User: How does an antibody grip a site where exposed hydrophobic side chains sit among lysines and arginines? The target is a coil-containing protein from an unclassified Caudoviricetes phage.

Target: MSMFKMHDSDPINMKETKRVDWPFKNMEVGQTVEIGSEHNEMFQKARIAAHALASTKRWKFSTDLGSNGSLYIKRTA

Starting Fv: VH: EVQLQQSGAELVKPGASVKLSCTASGFTFTEYIIHWVKQRPEQGLEWIGRIEPDDGDTRYDPKFQGKATITADTSSNSAYLQVSSLTSEDTAVYYCARNDLQGPAMDYWGQGTSVTVSS VL: DIQMTQTTSSLSASLGDRVTISCRASQDIYGFVNWYQQKPDGTVKLLIYYNKYLDSGVPSRFSGSGSGTDYSLTISNLEQEDVATYFCQQDYSSTKTFGGGTKLEIK

This is the structural model for those sequences.
């Protein structure tokens, strides 16, 4: 249930960009977040979010698209 | 409702300092960066710097280093901009804006504070 | 420092027109460009982040395009409320440099 909220239908005024609570700010050096291929529409936004955080904190992330289609984002520094 | 409420207009003399405030409501203050932006009359936007309210970490454009001081107080959900040694070139509107720590862009701006430096 | 240049400082167009506002970065910024609208009353709003994502509530007649060092904001079907100054901004580096702005007027 992690990324879903149950609705019978979308709210009629659903034009708002929903803020994603990305896990990147809580990562330790060496940790990796996996985003499954079923969420591939979020891959670019995940990279943008990690980049923004890294730029602010002077952290480093590496990103890899795995053979299983998952996006992996690792904090390297 | 997201709000960034800025303090009122200032009329100040050359050589003085001014401290402007920006008070946040409707969002978790410590999840955002607060930026300050200067706009002189009939001019574009100039980035002054930013603060992470949670730890007080700041960064400035080099041209404002030593001129501007940005602080924050998480107990009052407020950020501040102090501009020192005022000259006519400091006459401007000063904006605060928020930026998600894990996101791009200044997605909400305060209404601006007009500062007029005159003798 | 990354410099952002909007060579057109002002332009005039008619209601219903399509207008394009250009922005050039002094180096590759990999799509990390944001666009802001400043209304005549001074109100500033985010329009587009990361070149192509519309902020909440922004009409779809606004769009961003470009890559590398060259980026554009396009406003289709120009409306009276689009009278404003438009700023690009790089969001790639830790400093957040703005372009000089392009003032749009309706003739």
């Amino acid at each position: 249930m992690s990324m879903f909220k149950m609705h019978d239908s979308d709210p009629i005024n659903m034009k708002e960009t929903k803020r994603v609570d990305w896990p990147f700010k809580n990562m330790e050096v060496g940790q990796t977040v996996e985003i499954g291929s079923e969420h591939n529409e979020m891959f670019q936004k995940a990279r943008i979010a990690a980049h923004a955080l890294a730029s602010t904190k002077r952290w480093k992330f590496s990103t890899d698209l795995g053979s299983n289609g998952s996006l992996y984002i690792k904090r390297t520094a | 409702e997201v709000q960034l409420q800025q303090s009122g207009a200032e009329l100040v003399k050359p050589g003085a300092s001014v401290k402007l405030s920006c008070t946040a409501s409707g969002f978790t203050f410590t999840e955002y960066i607060i930026h300050w932006v200067k706009q002189r009359p009939e001019q574009g936007l100039e980035w002054i710097g930013r603060i992470e309210p949670d730890d007080g970490d700041t960064r400035y454009d080099p041209k404002f280093q030593g001129k501007a001081t940005i602080t924050a107080d998480t107990s009052s959900n407020s950020a501040y901009l102090q501009v020192s040694s005022l000259t006519s070139e400091d006459t401007a509107v000063y904006y605060c804006a928020r930026n998600d720590l894990q996101g791009p862009a200044m997605d909400y701006w305060g209404q601006g504070t007009s500062v007029t430096v005159s003798s | 420092d990354i410099q952002m240049t909007q060579t057109t400082s002002s332009l005039s167009a008619s209601l219903g027109d399509r207008v394009t506002i250009s922005c050039r970065a002094s180096q590759d910024i990999y799509g990390f460009v944001n666009w802001y609208q400043q209304k005549p009353d001074g109100t500033v709003k985010l329009l587009i982040y990361y070149n192509k994502y519309l902020d909440s509530g922004v009409p779809s007649r606004f769009s961003g395009s470009g890559s590398g060092t060259d980026y554009s904001l396009t406003i289709s079907n120009l409306e009276q409320e689009d009278v404003a100054t438009y700023f690009c901004q790089q969001d790639y580096s830790s400093t957040k440099t703005f372009g000089g702005g392009t003032k749009l007027e309706i003739k």

Expert: It has to cover the helical, nonpolar patch around Ile48 and Leu53 while accommodating Arg19, Lys57 and Arg58. All structures and binding effects here are computed predictions, not measurements. Binder residues are marked HC (heavy chain) or LC (light chain) and numbered sequentially along each chain; unmarked residues are the target's.

User: What does HC L101F/Q102D do? In CDR-H3, HC Leu101 rests against Leu53, Thr56 and Lys57, while HC Gln102 hydrogen-bonds to the backbone of Trp22, Phe24 and Lys25.

Expert: It is predicted to be very harmful, so the starting design remains the incumbent. No reliable pose emerges, leaving the cause unclear.

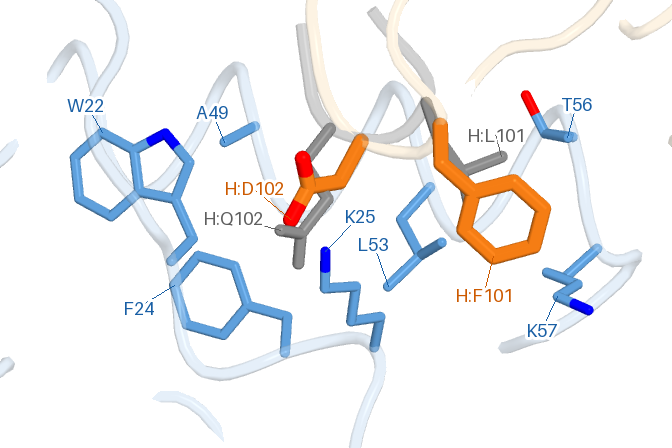
HC L101F/Q102D near Trp22, Lys25 and Leu53, with old side chains gray, new ones orange and target residues blue. Each close-up shows one of several predicted models, with close polar atoms joined by dashes; the text goes by what most predictions agree on, which may be fewer bonds.

User: What about HC E52Y/L101F with LC F32Y? HC Glu52 in CDR-H2 forms a salt bridge with Lys57, and LC Phe32 in CDR-L1 covers Ile48 and His51.

Expert: This mutant is predicted to be helpful and becomes the incumbent. HC Tyr52 lies against Thr56 and Lys57, HC Phe101 meets Lys25 and Leu53, and LC Tyr32 keeps His51. Added aromatic packing may outweigh losing the salt bridge and HC Gln102's backbone bonds.

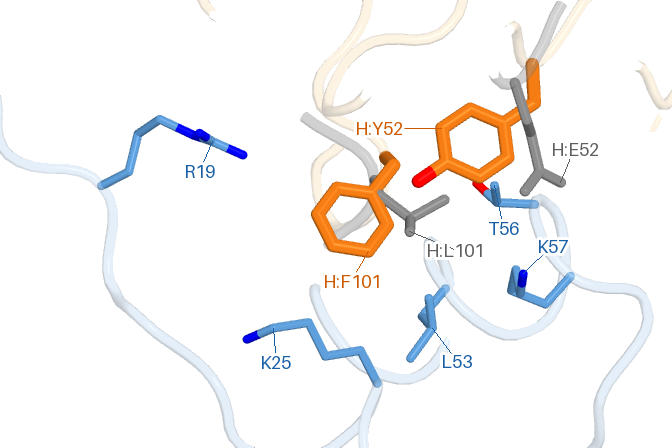
HC E52Y/L101F with Lys25, Leu53, Thr56 and Lys57.

User: And HC Y52S/F101W/G103I? This replaces both new HC rings and a CDR-H3 glycine that grazes Ala52.

Expert: The prediction is strongly harmful. HC Trp101 still packs, but HC Ser52 hardly reaches Lys57, HC Ile103 adds little, and CDR-H1 loses packing on Arg19. Serine may be too small to cover Thr56.

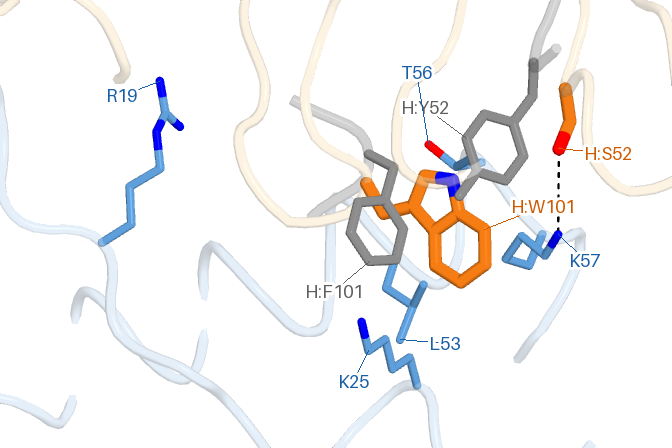
HC Y52S/F101W with Leu53, Thr56 and Lys57.

User: How does HC Q102I with LC Y50S fare? HC Gln102 now leans on Trp22 and Leu53; LC Tyr50 in CDR-L2 hydrogen-bonds to Gln44 and packs against it and Ile48.

Expert: It is predicted to be very harmful. HC Ile102 keeps both neighbors, but LC Ser50 loses Gln44, suggesting that tyrosine's reach matters.

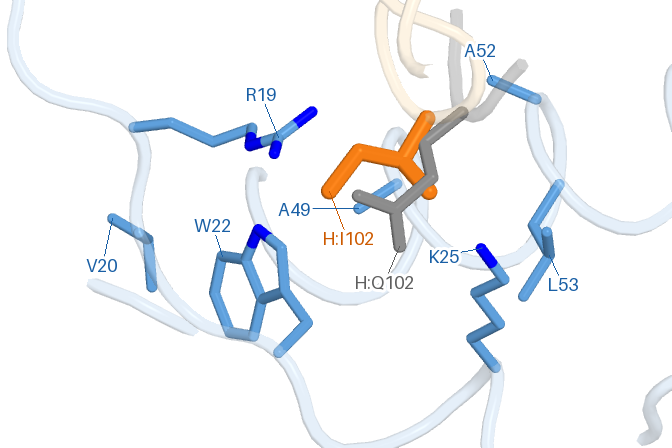
HC Q102I beside Trp22 and Leu53.

User: Consider HC Y32W/T58D/Q102L. HC Tyr32 in CDR-H1 lies against Arg19, and HC Thr58's backbone bonds to Arg58.

Expert: A strongly harmful effect is predicted. HC Asp58 preserves that bond, but HC Trp32 has no stable partner and HC Leu102 lets go of Trp22. Thinner packing on these target loops may be responsible.

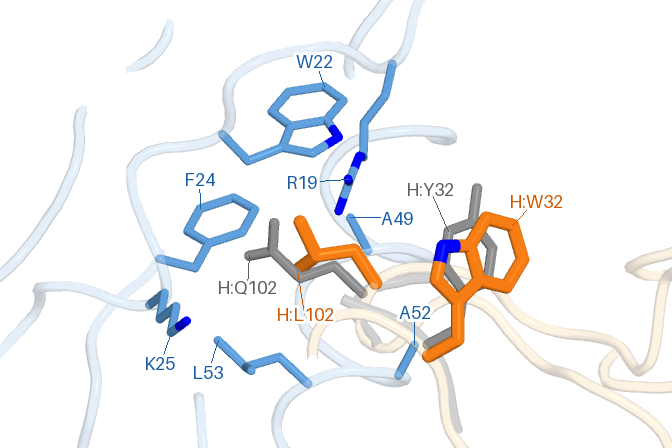
HC Y32W/Q102L with Arg19, Trp22 and Leu53.

User: What of LC Y32L/Y50F, replacing the tyrosines at His51 and Gln44?

Expert: The pair is predicted to be very harmful, with no dependable pose. Phenylalanine lacks the hydroxyl for bonding to Gln44, a possible contributor.

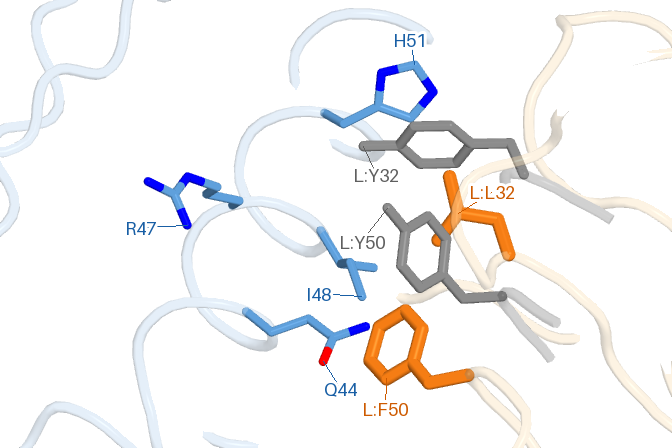
LC Y32L/Y50F with Gln44, Ile48 and His51.

User: And HC G103N with LC K96L? The originals only brush Ala52 and Ser55, respectively.

Expert: This too is predicted to be very harmful. HC Asn103 skims Arg19, Trp22 and Ala52, while LC Leu96 has no lasting contact. These small shifts explain little, though the loop may need glycine's flexibility.

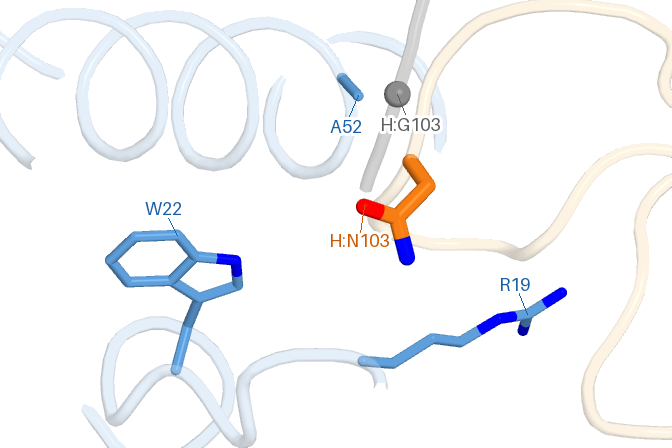
HC G103N near Arg19, Trp22 and Ala52.

User: What about HC I33L with LC Y92K? HC Ile33 sits against Thr56; LC Tyr92 in CDR-L3 packs on His51 and bonds to it through the backbone.

Expert: The prediction is helpful, making this the incumbent. HC Leu33 keeps Thr56, and LC Lys92 keeps the bond without the packing. HC Asp57 gains packing on Arg58 and LC Asp91 a backbone bond to His51, hinting at a better overall fit.

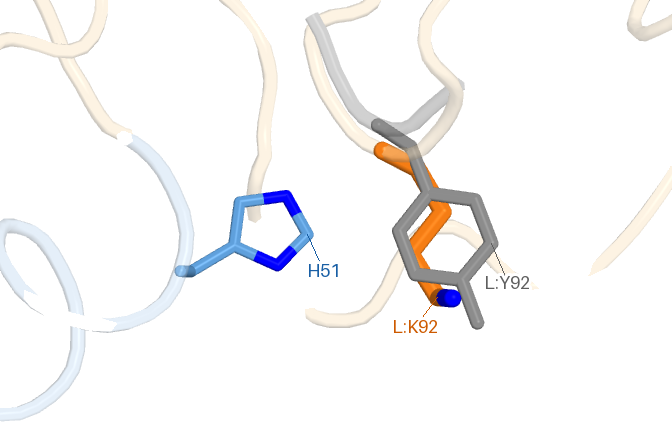
LC Y92K beside His51.

User: How about HC Y32L/D55V? Those residues now only graze Arg19 and Lys57, respectively.

Expert: It is predicted to be severely harmful, and no convincing pose forms. Placing hydrophobic groups beside positive charges may be costly.

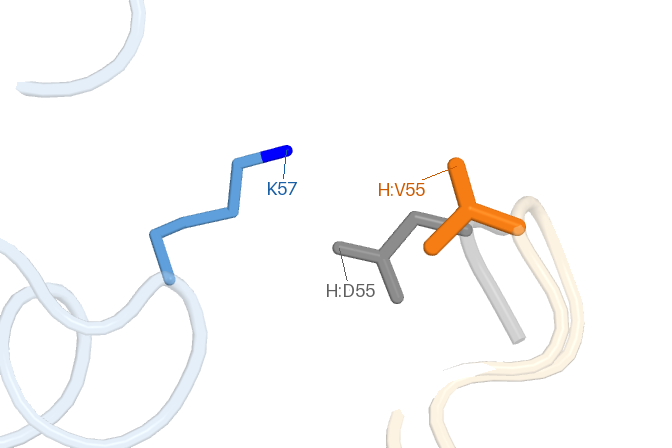
HC D55V near Lys57, overlaid on the earlier design's pose.

User: Suppose HC Y52E and LC Y32F restore the starting residues, removing the tyrosines on Thr56/Lys57 and Ile48/His51?

Expert: The reversal is predicted to be very harmful. The Lys57 salt bridge and HC Gln102's backbone bonds return, but packing on Thr56, Lys57 and Ile48 thins and HC Asp57 loses Arg58. At least one tyrosine appears important.

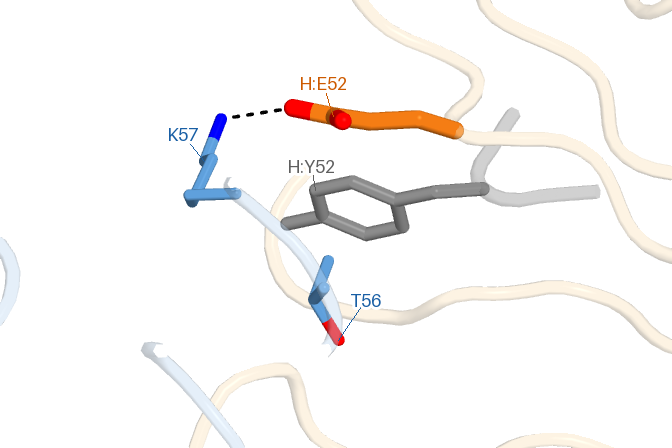
HC Y52E with Thr56 and Lys57.

User: And HC D55E with LC K92N? The aspartate just reaches Lys57, and the lysine's backbone bonds to His51.

Expert: A very harmful result is predicted. HC Glu55 gains a salt bridge to Lys57, but HC Tyr52 stops packing there and LC Asn92 loses His51. The new ion pair may come at the expense of existing contacts.

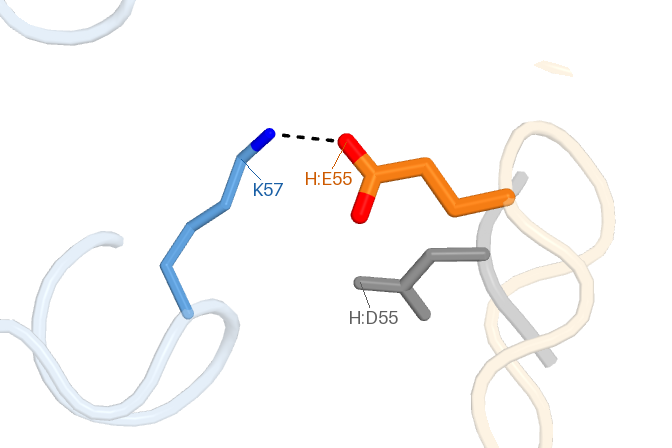
HC D55E beside Lys57.

User: What does HC F101D/P104W do? HC Phe101 covers Lys25 and Leu53, and HC Pro104 touches Ile48.

Expert: It is predicted to be strongly harmful, without a trustworthy pose. A charge against Leu53 or a bulky ring replacing proline could disrupt the fit.

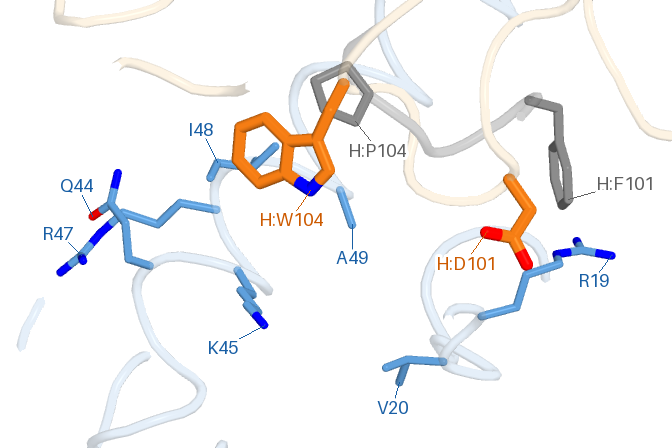
HC F101D/P104W overlaid on the earlier design's pose, with Arg19, Lys45 and Ile48.

User: Consider HC R50Y with LC Y50A. HC Arg50 bonds to Ser55's backbone, and LC Tyr50 to Gln44.

Expert: These are predicted to be very harmful together. HC Tyr50 only brushes Ser55 and Thr56, and LC Ala50 retains just Ile48. Losing both hydrogen bonds plausibly loosens the grip along the helix.

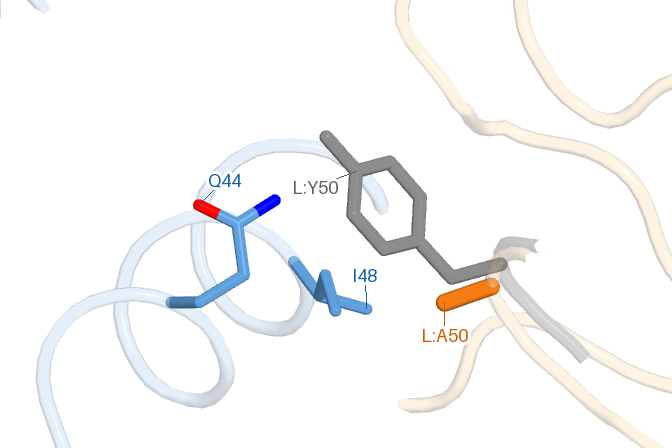
LC Y50A with Gln44 and Ile48.

User: What about HC F101T with LC Y32H, replacing the rings on Lys25/Leu53 and Ile48/His51?

Expert: The mutant is predicted to be markedly harmful. HC Thr101 touches Thr56 but trades packing on Lys25 and Leu53 for a backbone bond, and LC His32 loses Ile48. New hydrogen bonds apparently cannot replace that nonpolar coverage.

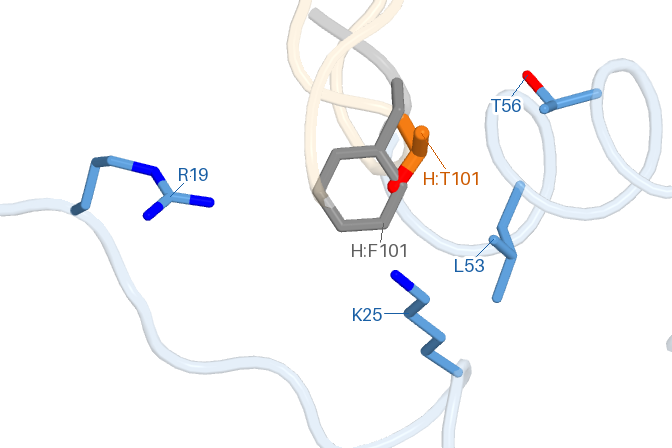
HC F101T with Lys25, Leu53 and Thr56.

User: And HC D100L/G103L? HC Asp100 pairs with Arg19, while the glycine lies near Ala52.

Expert: The prediction is very harmful, with no settled pose. Leucine cannot balance Arg19's charge, and replacing glycine may strain the loop.

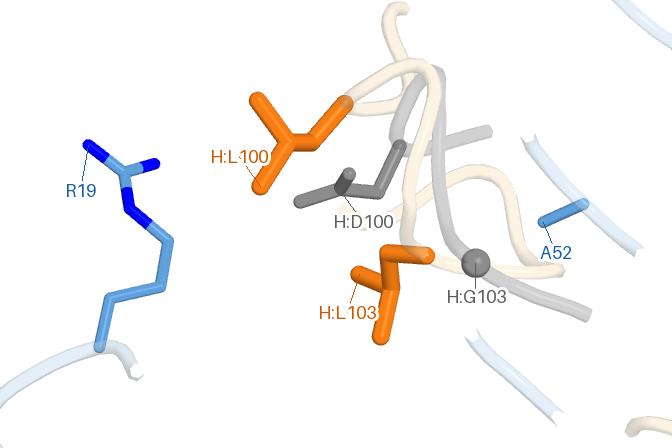
HC D100L/G103L with Arg19 and Ala52.

User: How does HC L33K with LC Y49R/S56L fare? HC Leu33 packs against Thr56, framework LC Tyr49 skims Lys45, and LC Ser56 has no regular partner.

Expert: It is predicted to be very harmful, and the pose is uncertain. The added positive charges may be repelled by this basic surface.

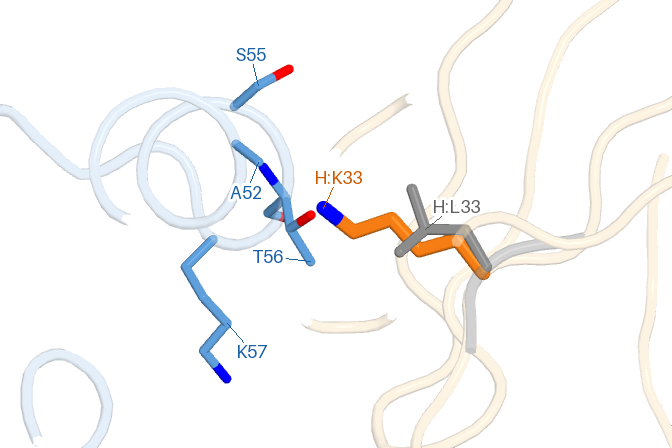
HC L33K overlaid on the earlier design's pose, near Ser55, Thr56 and Lys57.

User: What about HC Q102D with LC G31N? The glutamine rests on Trp22 and Leu53; the CDR-L1 glycine makes no stable contact.

Expert: This is predicted to be helpful and becomes the incumbent. HC Asp102 forms a salt bridge with Arg19, and hydrogen bonds to Ser55 and Thr56 appear elsewhere. Charge pairing is the likely reason, though LC Asn31, still without a partner, could act indirectly. HC L101F/Q102D fares poorly in the starting design, so context seems to matter.

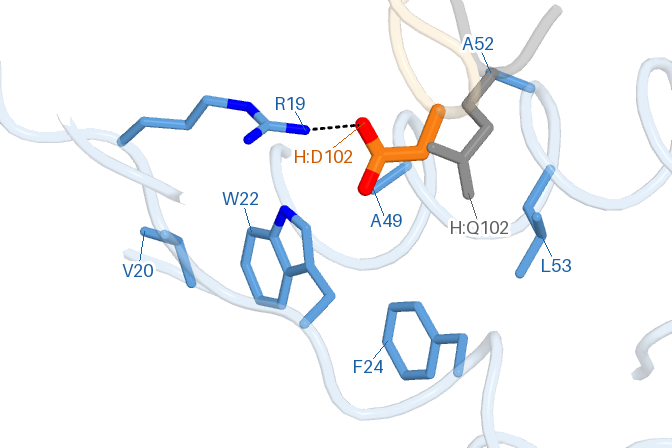
HC Q102D with Arg19, Trp22 and Leu53.

User: And HC L33A/D102T/G103A, changing the residues at Thr56, Arg19 and Ala52?

Expert: A severely harmful effect is predicted, with no credible pose. Less packing, a lost charge and a stiffer loop could each contribute.

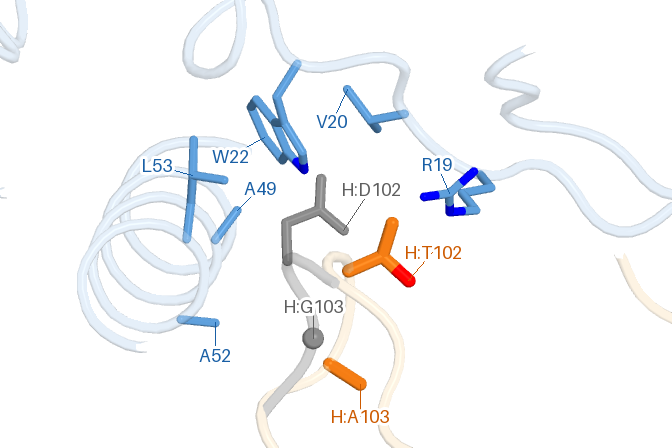
HC D102T/G103A overlaid on the earlier design's pose, with Arg19, Trp22 and Ala52.

User: Which design is best overall?

Expert: The one carrying HC I33L/E52Y/L101F/Q102D and LC G31N/F32Y/Y92K. It is predicted to be far better than the start, with a confidently modelled interface.

Final Fv: VH: EVQLQQSGAELVKPGASVKLSCTASGFTFTEYLIHWVKQRPEQGLEWIGRIYPDDGDTRYDPKFQGKATITADTSSNSAYLQVSSLTSEDTAVYYCARNDFDGPAMDYWGQGTSVTVSS VL: DIQMTQTTSSLSASLGDRVTISCRASQDIYNYVNWYQQKPDGTVKLLIYYNKYLDSGVPSRFSGSGSGTDYSLTISNLEQEDVATYFCQQDKSSTKTFGGGTKLEIK

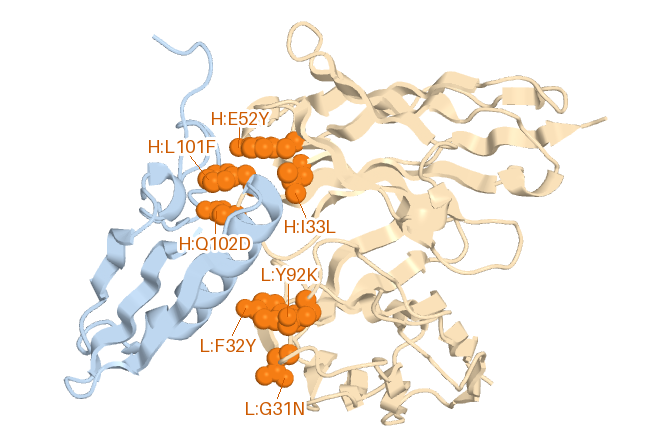
The final complex, with the target pale blue, the binder pale orange and side chains that differ from the start as orange spheres.

User: What does this target want from a binder?

Expert: The predictions favor aromatic packing along the helix: HC Phe101 on Lys25 and Leu53, HC Tyr52 on Thr56 and Lys57, LC Tyr32 on His51, and LC Tyr50 and LC Tyr53 on Ile48. Nonpolar HC Leu33 and HC Pro104 fill in at Thr56 and Ile48.

Around that patch they favor carboxylates: HC Asp100 and HC Asp102 for Arg19, HC Asp55 for Lys57, and HC Asp57 for Arg58. Hydrogen bonds from HC Arg50 to the helix backbone and LC Tyr50 to Gln44 complete the interface.

They disfavor shrinking the central rings, replacing HC Gly103, putting hydrophobic residues in place of these acids, and trading packing for a salt bridge at Lys57. Because every mutant combines mutations, each single-position preference remains an inference.